# Tuning a nanobody against a DUF7668 protein

The target is a DUF7668 domain-containing protein from Alphaproteobacteria.

Target sequence: MTEVPVLKDADASHPVPTIWRSSLTHLVEMVAGMLPSEEPGPFAMDDLIRWRSNISRYGASIGGVPDESWETSVVQWMDGYWDVLVDLFSADGQRTDLVMSVQIFESESGYEFKVDSIHVP

Starting nanobody, numbered sequentially along the chain: QVQLQESGGGLVQAGGSLRLSCAASGRTDSIDIVAWFRQTPGKEREFVAAIRWRGGSTLYADSVKGRLTISRGNAKNTVSLQMNVLKPDDTAVYYCAAISSSDSRVGFYWGQGTQVTVSS

Predicted complex (target, then binder):
Amino acid sequence: MTEVPVLKDADASHPVPTIWRSSLTHLVEMVAGMLPSEEPGPFAMDDLIRWRSNISRYGASIGGVPDESWETSVVQWMDGYWDVLVDLFSADGQRTDLVMSVQIFESESGYEFKVDSIHVP
Amino acid sequence: QVQLQESGGGLVQAGGSLRLSCAASGRTDSIDIVAWFRQTPGKEREFVAAIRWRGGSTLYADSVKGRLTISRGNAKNTVSLQMNVLKPDDTAVYYCAAISSSDSRVGFYWGQGTQVTVSS
Repeated sequence: MTEVPVLKDADASHPVPTIWRSSLTHLVEMVAGMLPSEEPGPFAMDDLIRWRSNISRYGASIGGVPDESWETSVVQWMDGYWDVLVDLFSADGQRTDLVMSVQIFESESGYEFKVDSIHVP
Repeated sequence: QVQLQESGGGLVQAGGSLRLSCAASGRTDSIDIVAWFRQTPGKEREFVAAIRWRGGSTLYADSVKGRLTISRGNAKNTVSLQMNVLKPDDTAVYYCAAISSSDSRVGFYWGQGTQVTVSS
């Protein structure tokens, strides 16, 4: 398996770095209908309502992030952070037009991930 | 799965009050958020209010702040929407909706809706 590196290239989009993929998959799973039943989730209620409303208007159930998603998902350096678009698949495994947009920032402990939106680009 | 049933709709004069209720059944332990939406014919459903199932934090649309109150109901697994100082513009079908934390379904579980009509 070829490792995809992290690049700071503002002039082009690139494949999503391998080191971020598990974190991005976890984020999709959390947004797609999973919050801890015993504790508040990591997302603000207004963000969840907005994202779920967009998904509802689209008319599909979103599932996980199969390996096929990384063939088309992209990242671009935005001079201070990375803007990642993760292609979303339905719960039954079909490609959708929806993406999860994530901003990624460097931090002292590695990387910080901020879900920006779920939308049709 | 989660099933939702609204009740408490009806006809009320402007300035009056009405209490809507939403009863949840099925996998209620997996509910994260319950929300109310409303819809007039020919328009998309409009967000009204939401409450976190655990902890009870709330969110309101600007158009209803100060007049409508969402809370957990007195009966187990219920949510109430207290509607005060009602206006004709509040006339709509009101839908209860839920977000589940343990279901891979995306979007909302929806109730059947209850009609609220506010006469002048």

All structures and shifts in binding described here are computational predictions, unconfirmed by measurement.

## Ser101Thr, Arg105Pro and Val106Gly

What do these three CDR3 changes do together? Predicted affinity rises, and the candidate becomes the parent sequence. Pro105 gains a backbone hydrogen bond to target Ser61. However, Thr101 loses a backbone bond to target Leu35, and Gly106 gives up valine's packing against target Ile55, Ser61 and Ile62. The contacts leave the improvement unexplained.

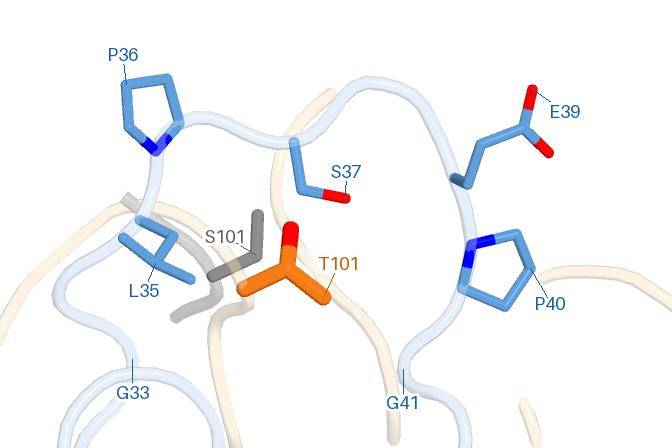
Ser101Thr, with the old side chain gray, the new one orange, and target residues including Gly33, Leu35 and Ser37 blue. These views use one predicted model apiece and draw its polar contacts as dashes; the discussion ignores those that don't recur across predictions.

## Asp32Glu, Leu59Val and Gly106Ala

Do three conservative changes help? The candidate is predicted to bind more weakly. Ala106 rests against target Ala32 and Gly33, and Val59 keeps leucine's partners. But binder residues 32 and 103 lose hydrogen bonds to target Gly41 and Gly33, respectively, which may outweigh the added packing.

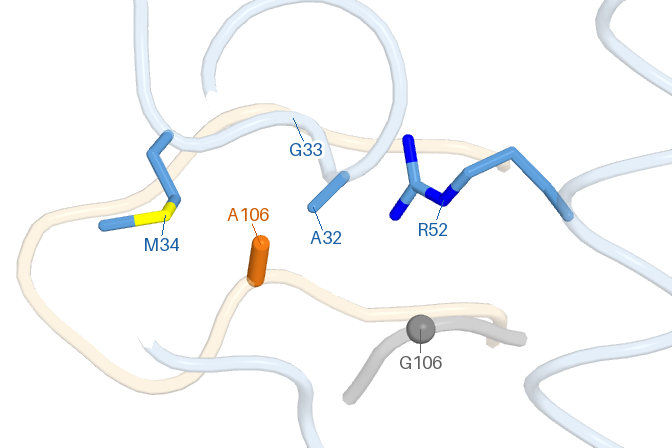
Gly106Ala near target Ala32 and Gly33, with the old binder laid onto the new pose.

## Asp32Glu, Ser104Asp and Gly106Ile

What if Asp32Glu accompanies a new acid and more bulk in CDR3? Predicted affinity falls. Glu32 forms a salt bridge with target Arg52, but binder residues 103, 104 and 107 lose their hydrogen bonds to the target, suggesting a less well seated loop.

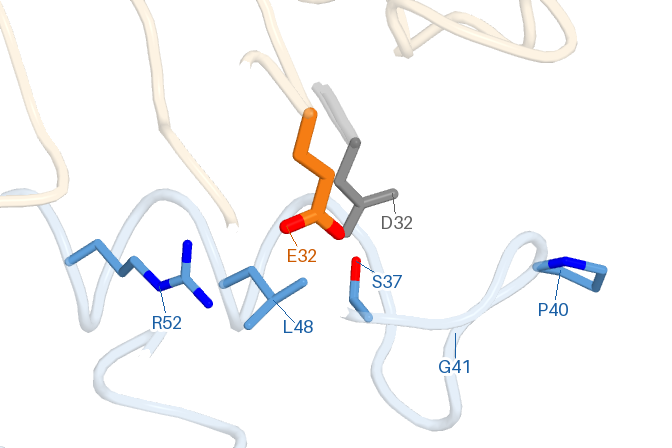
Asp32Glu with target Ser37, Gly41 and Arg52.

## Gly55Ser and Pro105Tyr

How does an aromatic ring in CDR3 fare alongside a serine in CDR2? This candidate is predicted to bind more tightly, and both changes carry forward. Where proline bonded to target Ser61, Tyr105 makes backbone hydrogen bonds with target Ala32 and Ile62 and nestles against Met34, Ser61, Ile62 and Ala91.

Tyrosine offers the backbone NH that proline lacks, plus a ring suited to this largely nonpolar patch. Ser55 makes no lasting contact, though the two changes are not tested separately.

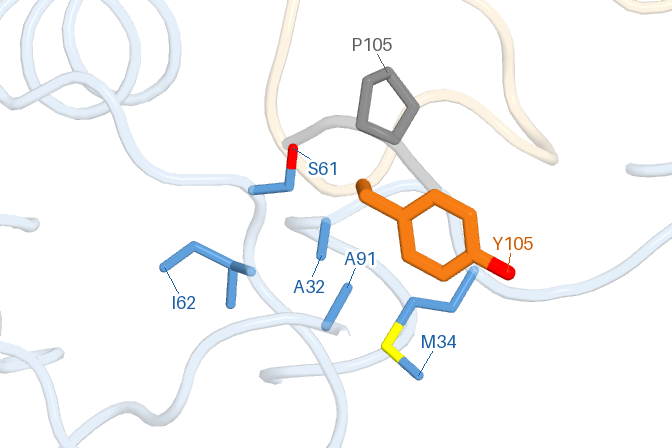
Pro105Tyr among target Ala32, Met34, Ser61, Ile62 and Ala91.

## Asp32Val, Arg54Lys and Ser57Thr

Does removing a CDR1 acid while adjusting CDR2 pay off? Binding is predicted to weaken. Val32 lies against target Leu35 instead of Pro40, and Lys54 loses arginine's salt bridge to target Glu39 despite keeping the charge. Binder Asp103 and Ser104 also lose hydrogen bonds, so the cost may be shared across loops.

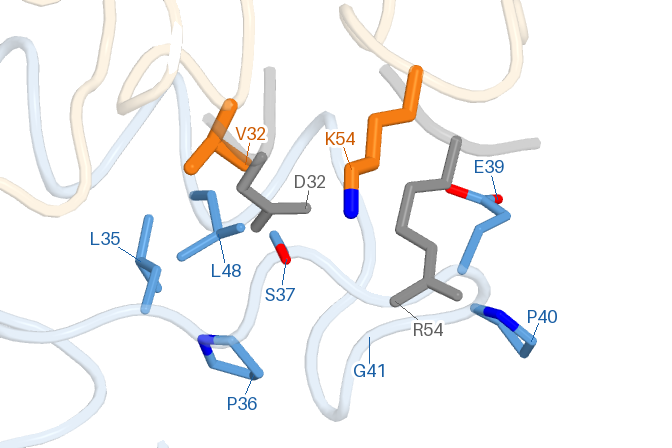
Asp32Val and Arg54Lys near target Leu35, Glu39 and Pro40.

## Ser102Thr

Can one added methyl group matter? Predicted affinity rises, and Thr102 joins the parent sequence. Serine only grazes the target loop, whereas threonine sits against its Pro36 and Ser37. The branched side chain probably fills a small gap while keeping a hydroxyl.

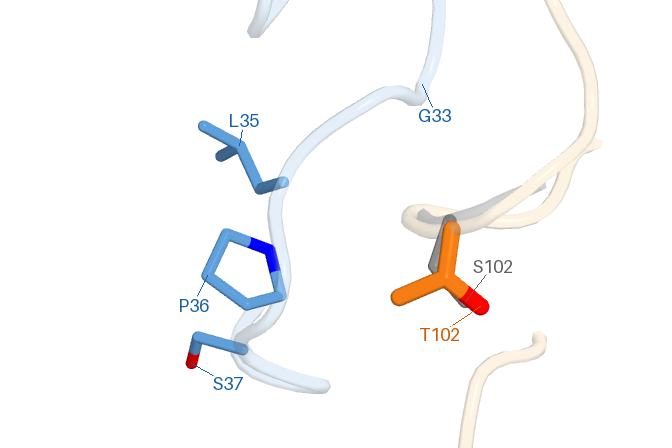
Ser102Thr beside target Pro36 and Ser37.

## Asp29Ile

What happens when this CDR1 acid becomes hydrophobic? The nanobody is predicted to bind more weakly. Asp29 lies near the like charge of target Glu38, so removing it looks attractive. Yet Ile29 merely brushes target Glu39, binder Asp32 and Arg54 leave target Pro40, and binder Thr101 loses its bond to target Ser37. Those losses may exceed any relief from repulsion.

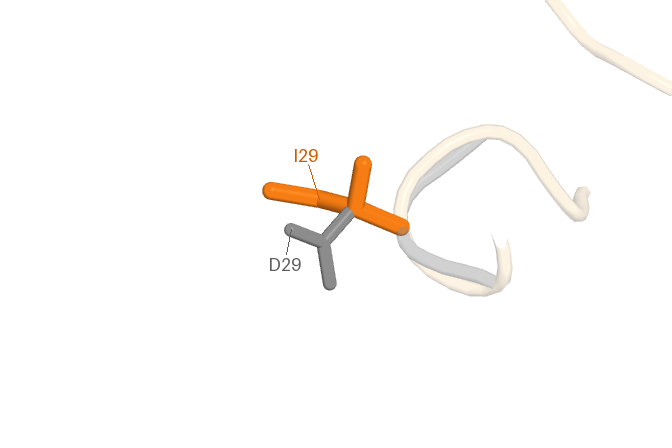
Asp29Ile, with the old binder laid onto the new pose and no target residue near enough to draw.

## Arg52Leu

Can leucine stand in for the binder's Arg52 in CDR2? Predicted affinity falls sharply. Arginine hydrogen-bonds to the backbone of target Phe43 and lies against Met45. Leucine's side chain cannot donate that bond, a plausible cause, although the candidate cannot be placed reliably on the target.

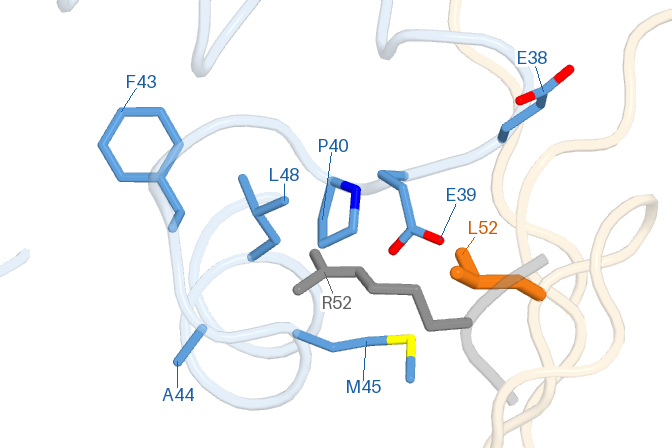
Arg52Leu with target Phe43, Ala44 and Met45.

## Gly107Ser and Phe108Leu

How does the far end of CDR3 respond to serine and leucine? Weaker binding is predicted. Ser107 keeps the backbone hydrogen bond to target Arg52, and Leu108 leans on that residue as phenylalanine does. The contacts do not account for the decline.

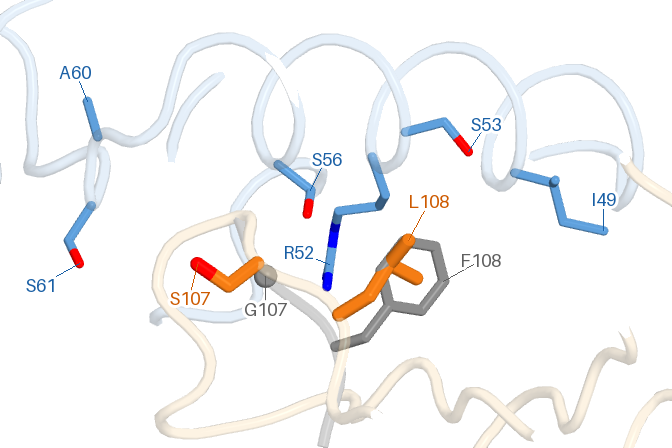
Gly107Ser and Phe108Leu near target Ile49, Arg52 and Ser53.

## Arg27Lys and Arg52Phe

What follows from exchanging two binder arginines for lysine and phenylalanine? The candidate is predicted to bind much more weakly, and its position is uncertain. In the parent sequence, Arg27 forms a salt bridge with target Glu38. Lysine might preserve that, but a phenyl ring cannot replace binder Arg52's hydrogen bond to target Phe43, echoing the leucine result.

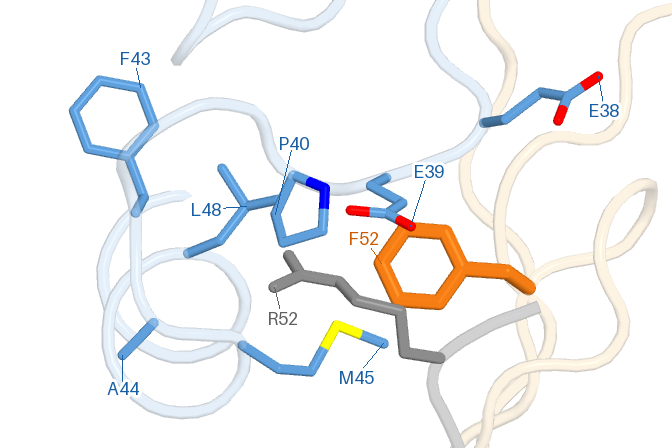
Arg52Phe with target Glu39, Phe43 and Met45.

## Ile33Ser and Thr102Ser

Are serines enough at these two positions? Predicted affinity falls steeply. Ser33 still meets target Met45, but with less nonpolar surface to offer. Ser102 trades packing against target Pro36 and Ser37 for a backbone bond to Gly33. Both side chains may be too small for a close fit.

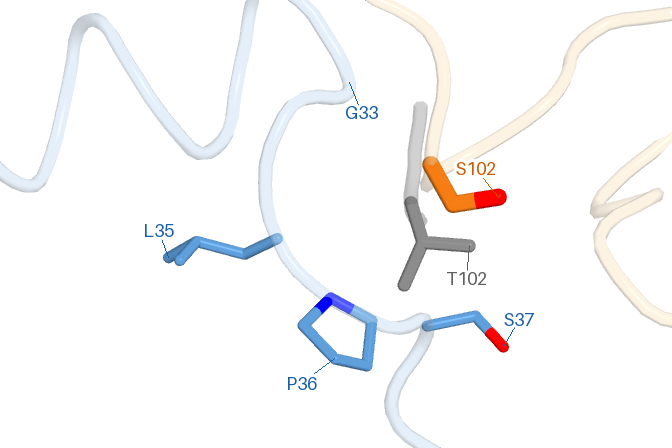
Thr102Ser beside target Gly33, Pro36 and Ser37.

## Ile33Ser and Thr101Leu

And if Ile33Ser comes with a larger residue at 101? Far weaker binding is predicted, with no dependable model of the complex. The parent sequence's Thr101 hydrogen-bonds to the backbone of target Met34, Leu35 and Ser37. Leucine lacks a hydroxyl and may crowd this loop, though Ile33Ser could share the blame.

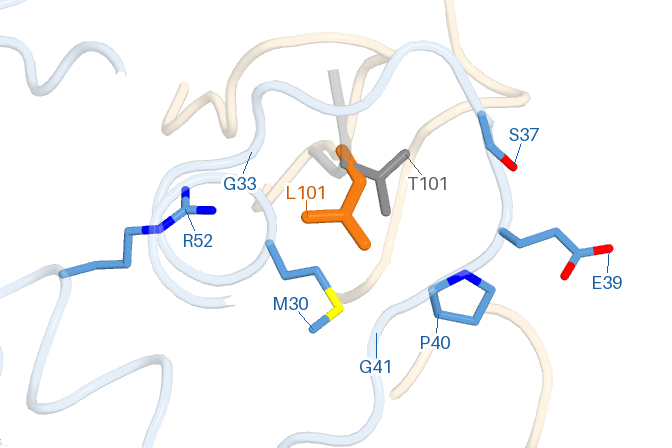
Thr101Leu laid onto the earlier design's pose, near target Gly33, Ser37 and Glu39.

## Ser100Ala and Ser104Arg

What comes of turning two CDR3 serines into alanine and arginine? There is a large fall in predicted affinity. Position 100 makes only glancing contact either way. Ser104, however, hydrogen-bonds to target Ala32, Gly33 and Arg52, and Arg104 loses all of these bonds. A long cation probably fits poorly beside the target's own arginine.

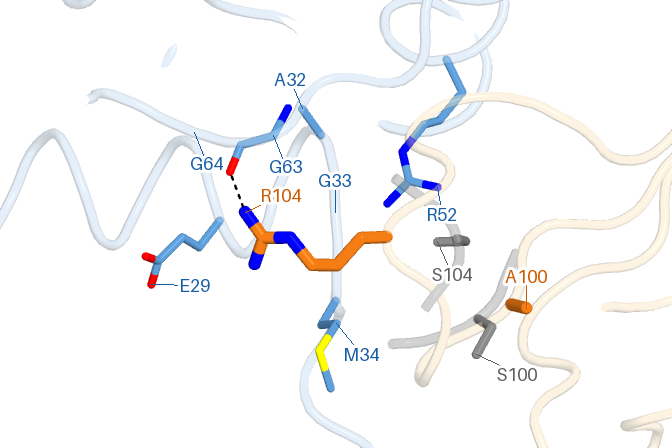
Ser100Ala and Ser104Arg near target Ala32, Gly33 and Arg52.

## Ala50Val, Gly106Asp and Phe108Pro

How do a valine, an acid and a proline fare together? The candidate is predicted to bind far more weakly and has no trustworthy placement. In the parent sequence, Gly106 pairs backbones with target Ala32, and Phe108 rests on target Arg52. Aspartate and proline could distort this stretch, but no single change is isolated.

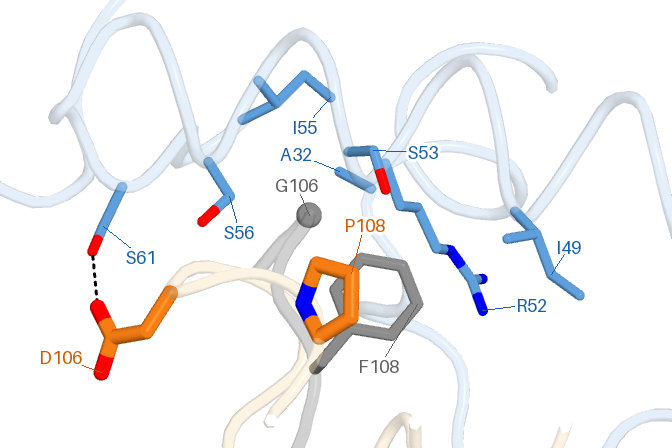
Gly106Asp and Phe108Pro with target Ala32, Ile49 and Arg52.

## Thr101Ser

Does position 101 need its methyl group? Without it, predicted affinity falls. Serine keeps the hydroxyl, yet loses threonine's hydrogen bonds to target Met34, Leu35 and Ser37 and its packing against Glu38. Branching may hold the residue in a shape that permits those bonds.

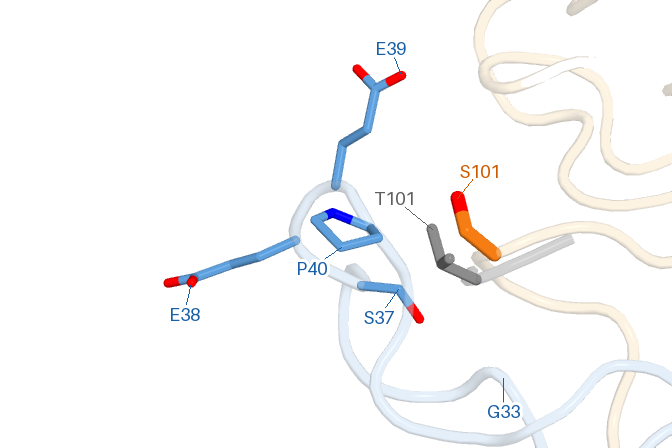
Thr101Ser near target Ser37, Glu38 and Glu39.

## Thr102Ser and Tyr105Arg

Can arginine replace the tyrosine while 102 returns to serine? This pair is predicted to bind more weakly. Arg105 only skims target Ser61, giving up tyrosine's backbone bonds and packing, while Ser102 loses its hold on target Pro36 and Ser37. A flexible, charged side chain seems a poor match for target Met34 and Ile62.

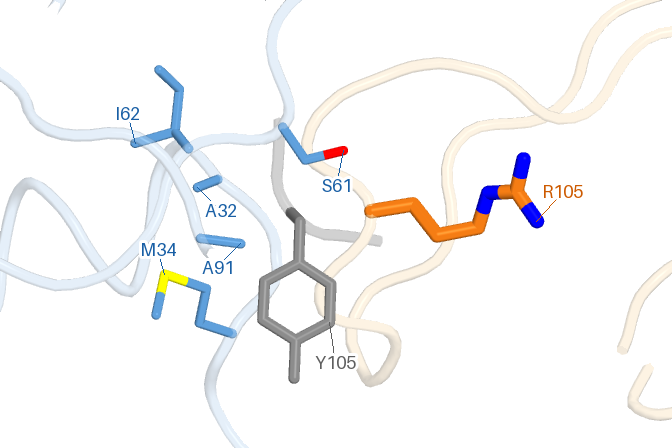
Tyr105Arg among target Met34, Ser61 and Ile62.

## Asp32Glu, Thr102Ser and Tyr105His

What about a smaller ring at 105, together with Glu32 and Ser102? Predicted affinity falls a long way. Glu32 gains hydrogen bonds to target Ser37 and a salt bridge to target Arg52. But His105 retains only a faint contact with target Ser61, and Ser102 loses threonine's packing. The new polar contacts apparently cannot compensate.

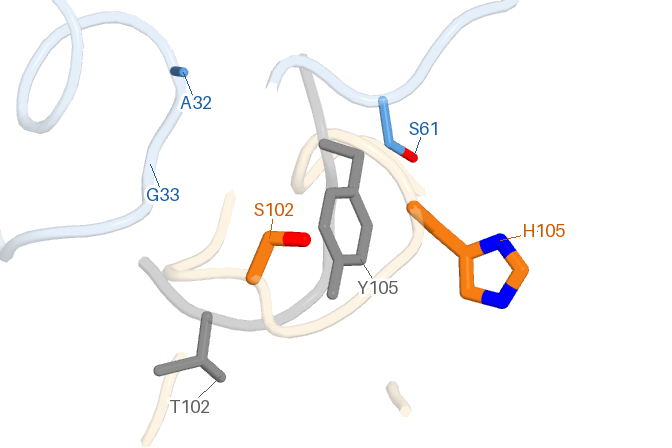
Tyr105His and Thr102Ser near target Ala32, Gly33 and Ser61, with the old binder laid onto the new pose.

## What this target wants from a binder

The best design carries Gly55Ser, Ser101Thr, Ser102Thr, Arg105Tyr and Val106Gly, and is predicted to bind far more tightly than the starting nanobody.

Final sequence: QVQLQESGGGLVQAGGSLRLSCAASGRTDSIDIVAWFRQTPGKEREFVAAIRWRSGSTLYADSVKGRLTISRGNAKNTVSLQMNVLKPDDTAVYYCAAISTTDSYGGFYWGQGTQVTVSS

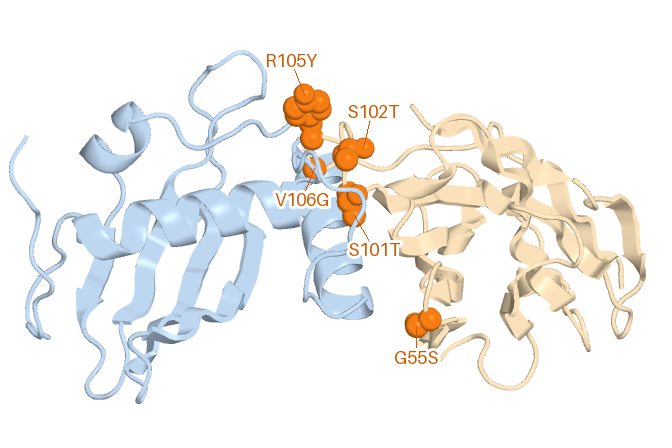
The final complex, with the target pale blue, the binder pale orange and side chains that differ from the start as orange spheres.

The predictions favor a CDR3 that follows the target's backbone from Ala32 to Ser37. Threonine beats serine at both binder positions 101 and 102, each shown by a single change. Grouped changes suggest a small polar residue at 104, tyrosine at 105 against target Met34 and Ile62, glycines at 106 and 107, and phenylalanine at 108 against target Arg52.

Outside CDR3, the predictions most clearly favor the binder's Arg52, which reaches the backbone of target Phe43. Binder Ile33, Phe47, Leu59 and Ile99 provide nonpolar cover for the target helix bearing Met45, Leu48 and Ile49, although Phe47 and Ile99 are never varied. Binder Arg27 and Glu44 add salt bridges to target Glu38 and Arg57, respectively.

The computed results argue against hydrophobic replacements at binder positions 29 and 52. Less directly, they discourage replacing Asp32, shrinking Ile33, or adding bulk or charge at 104 and 106. A new salt bridge is not expected to repay the loss of CDR3's close fit and backbone hydrogen bonds.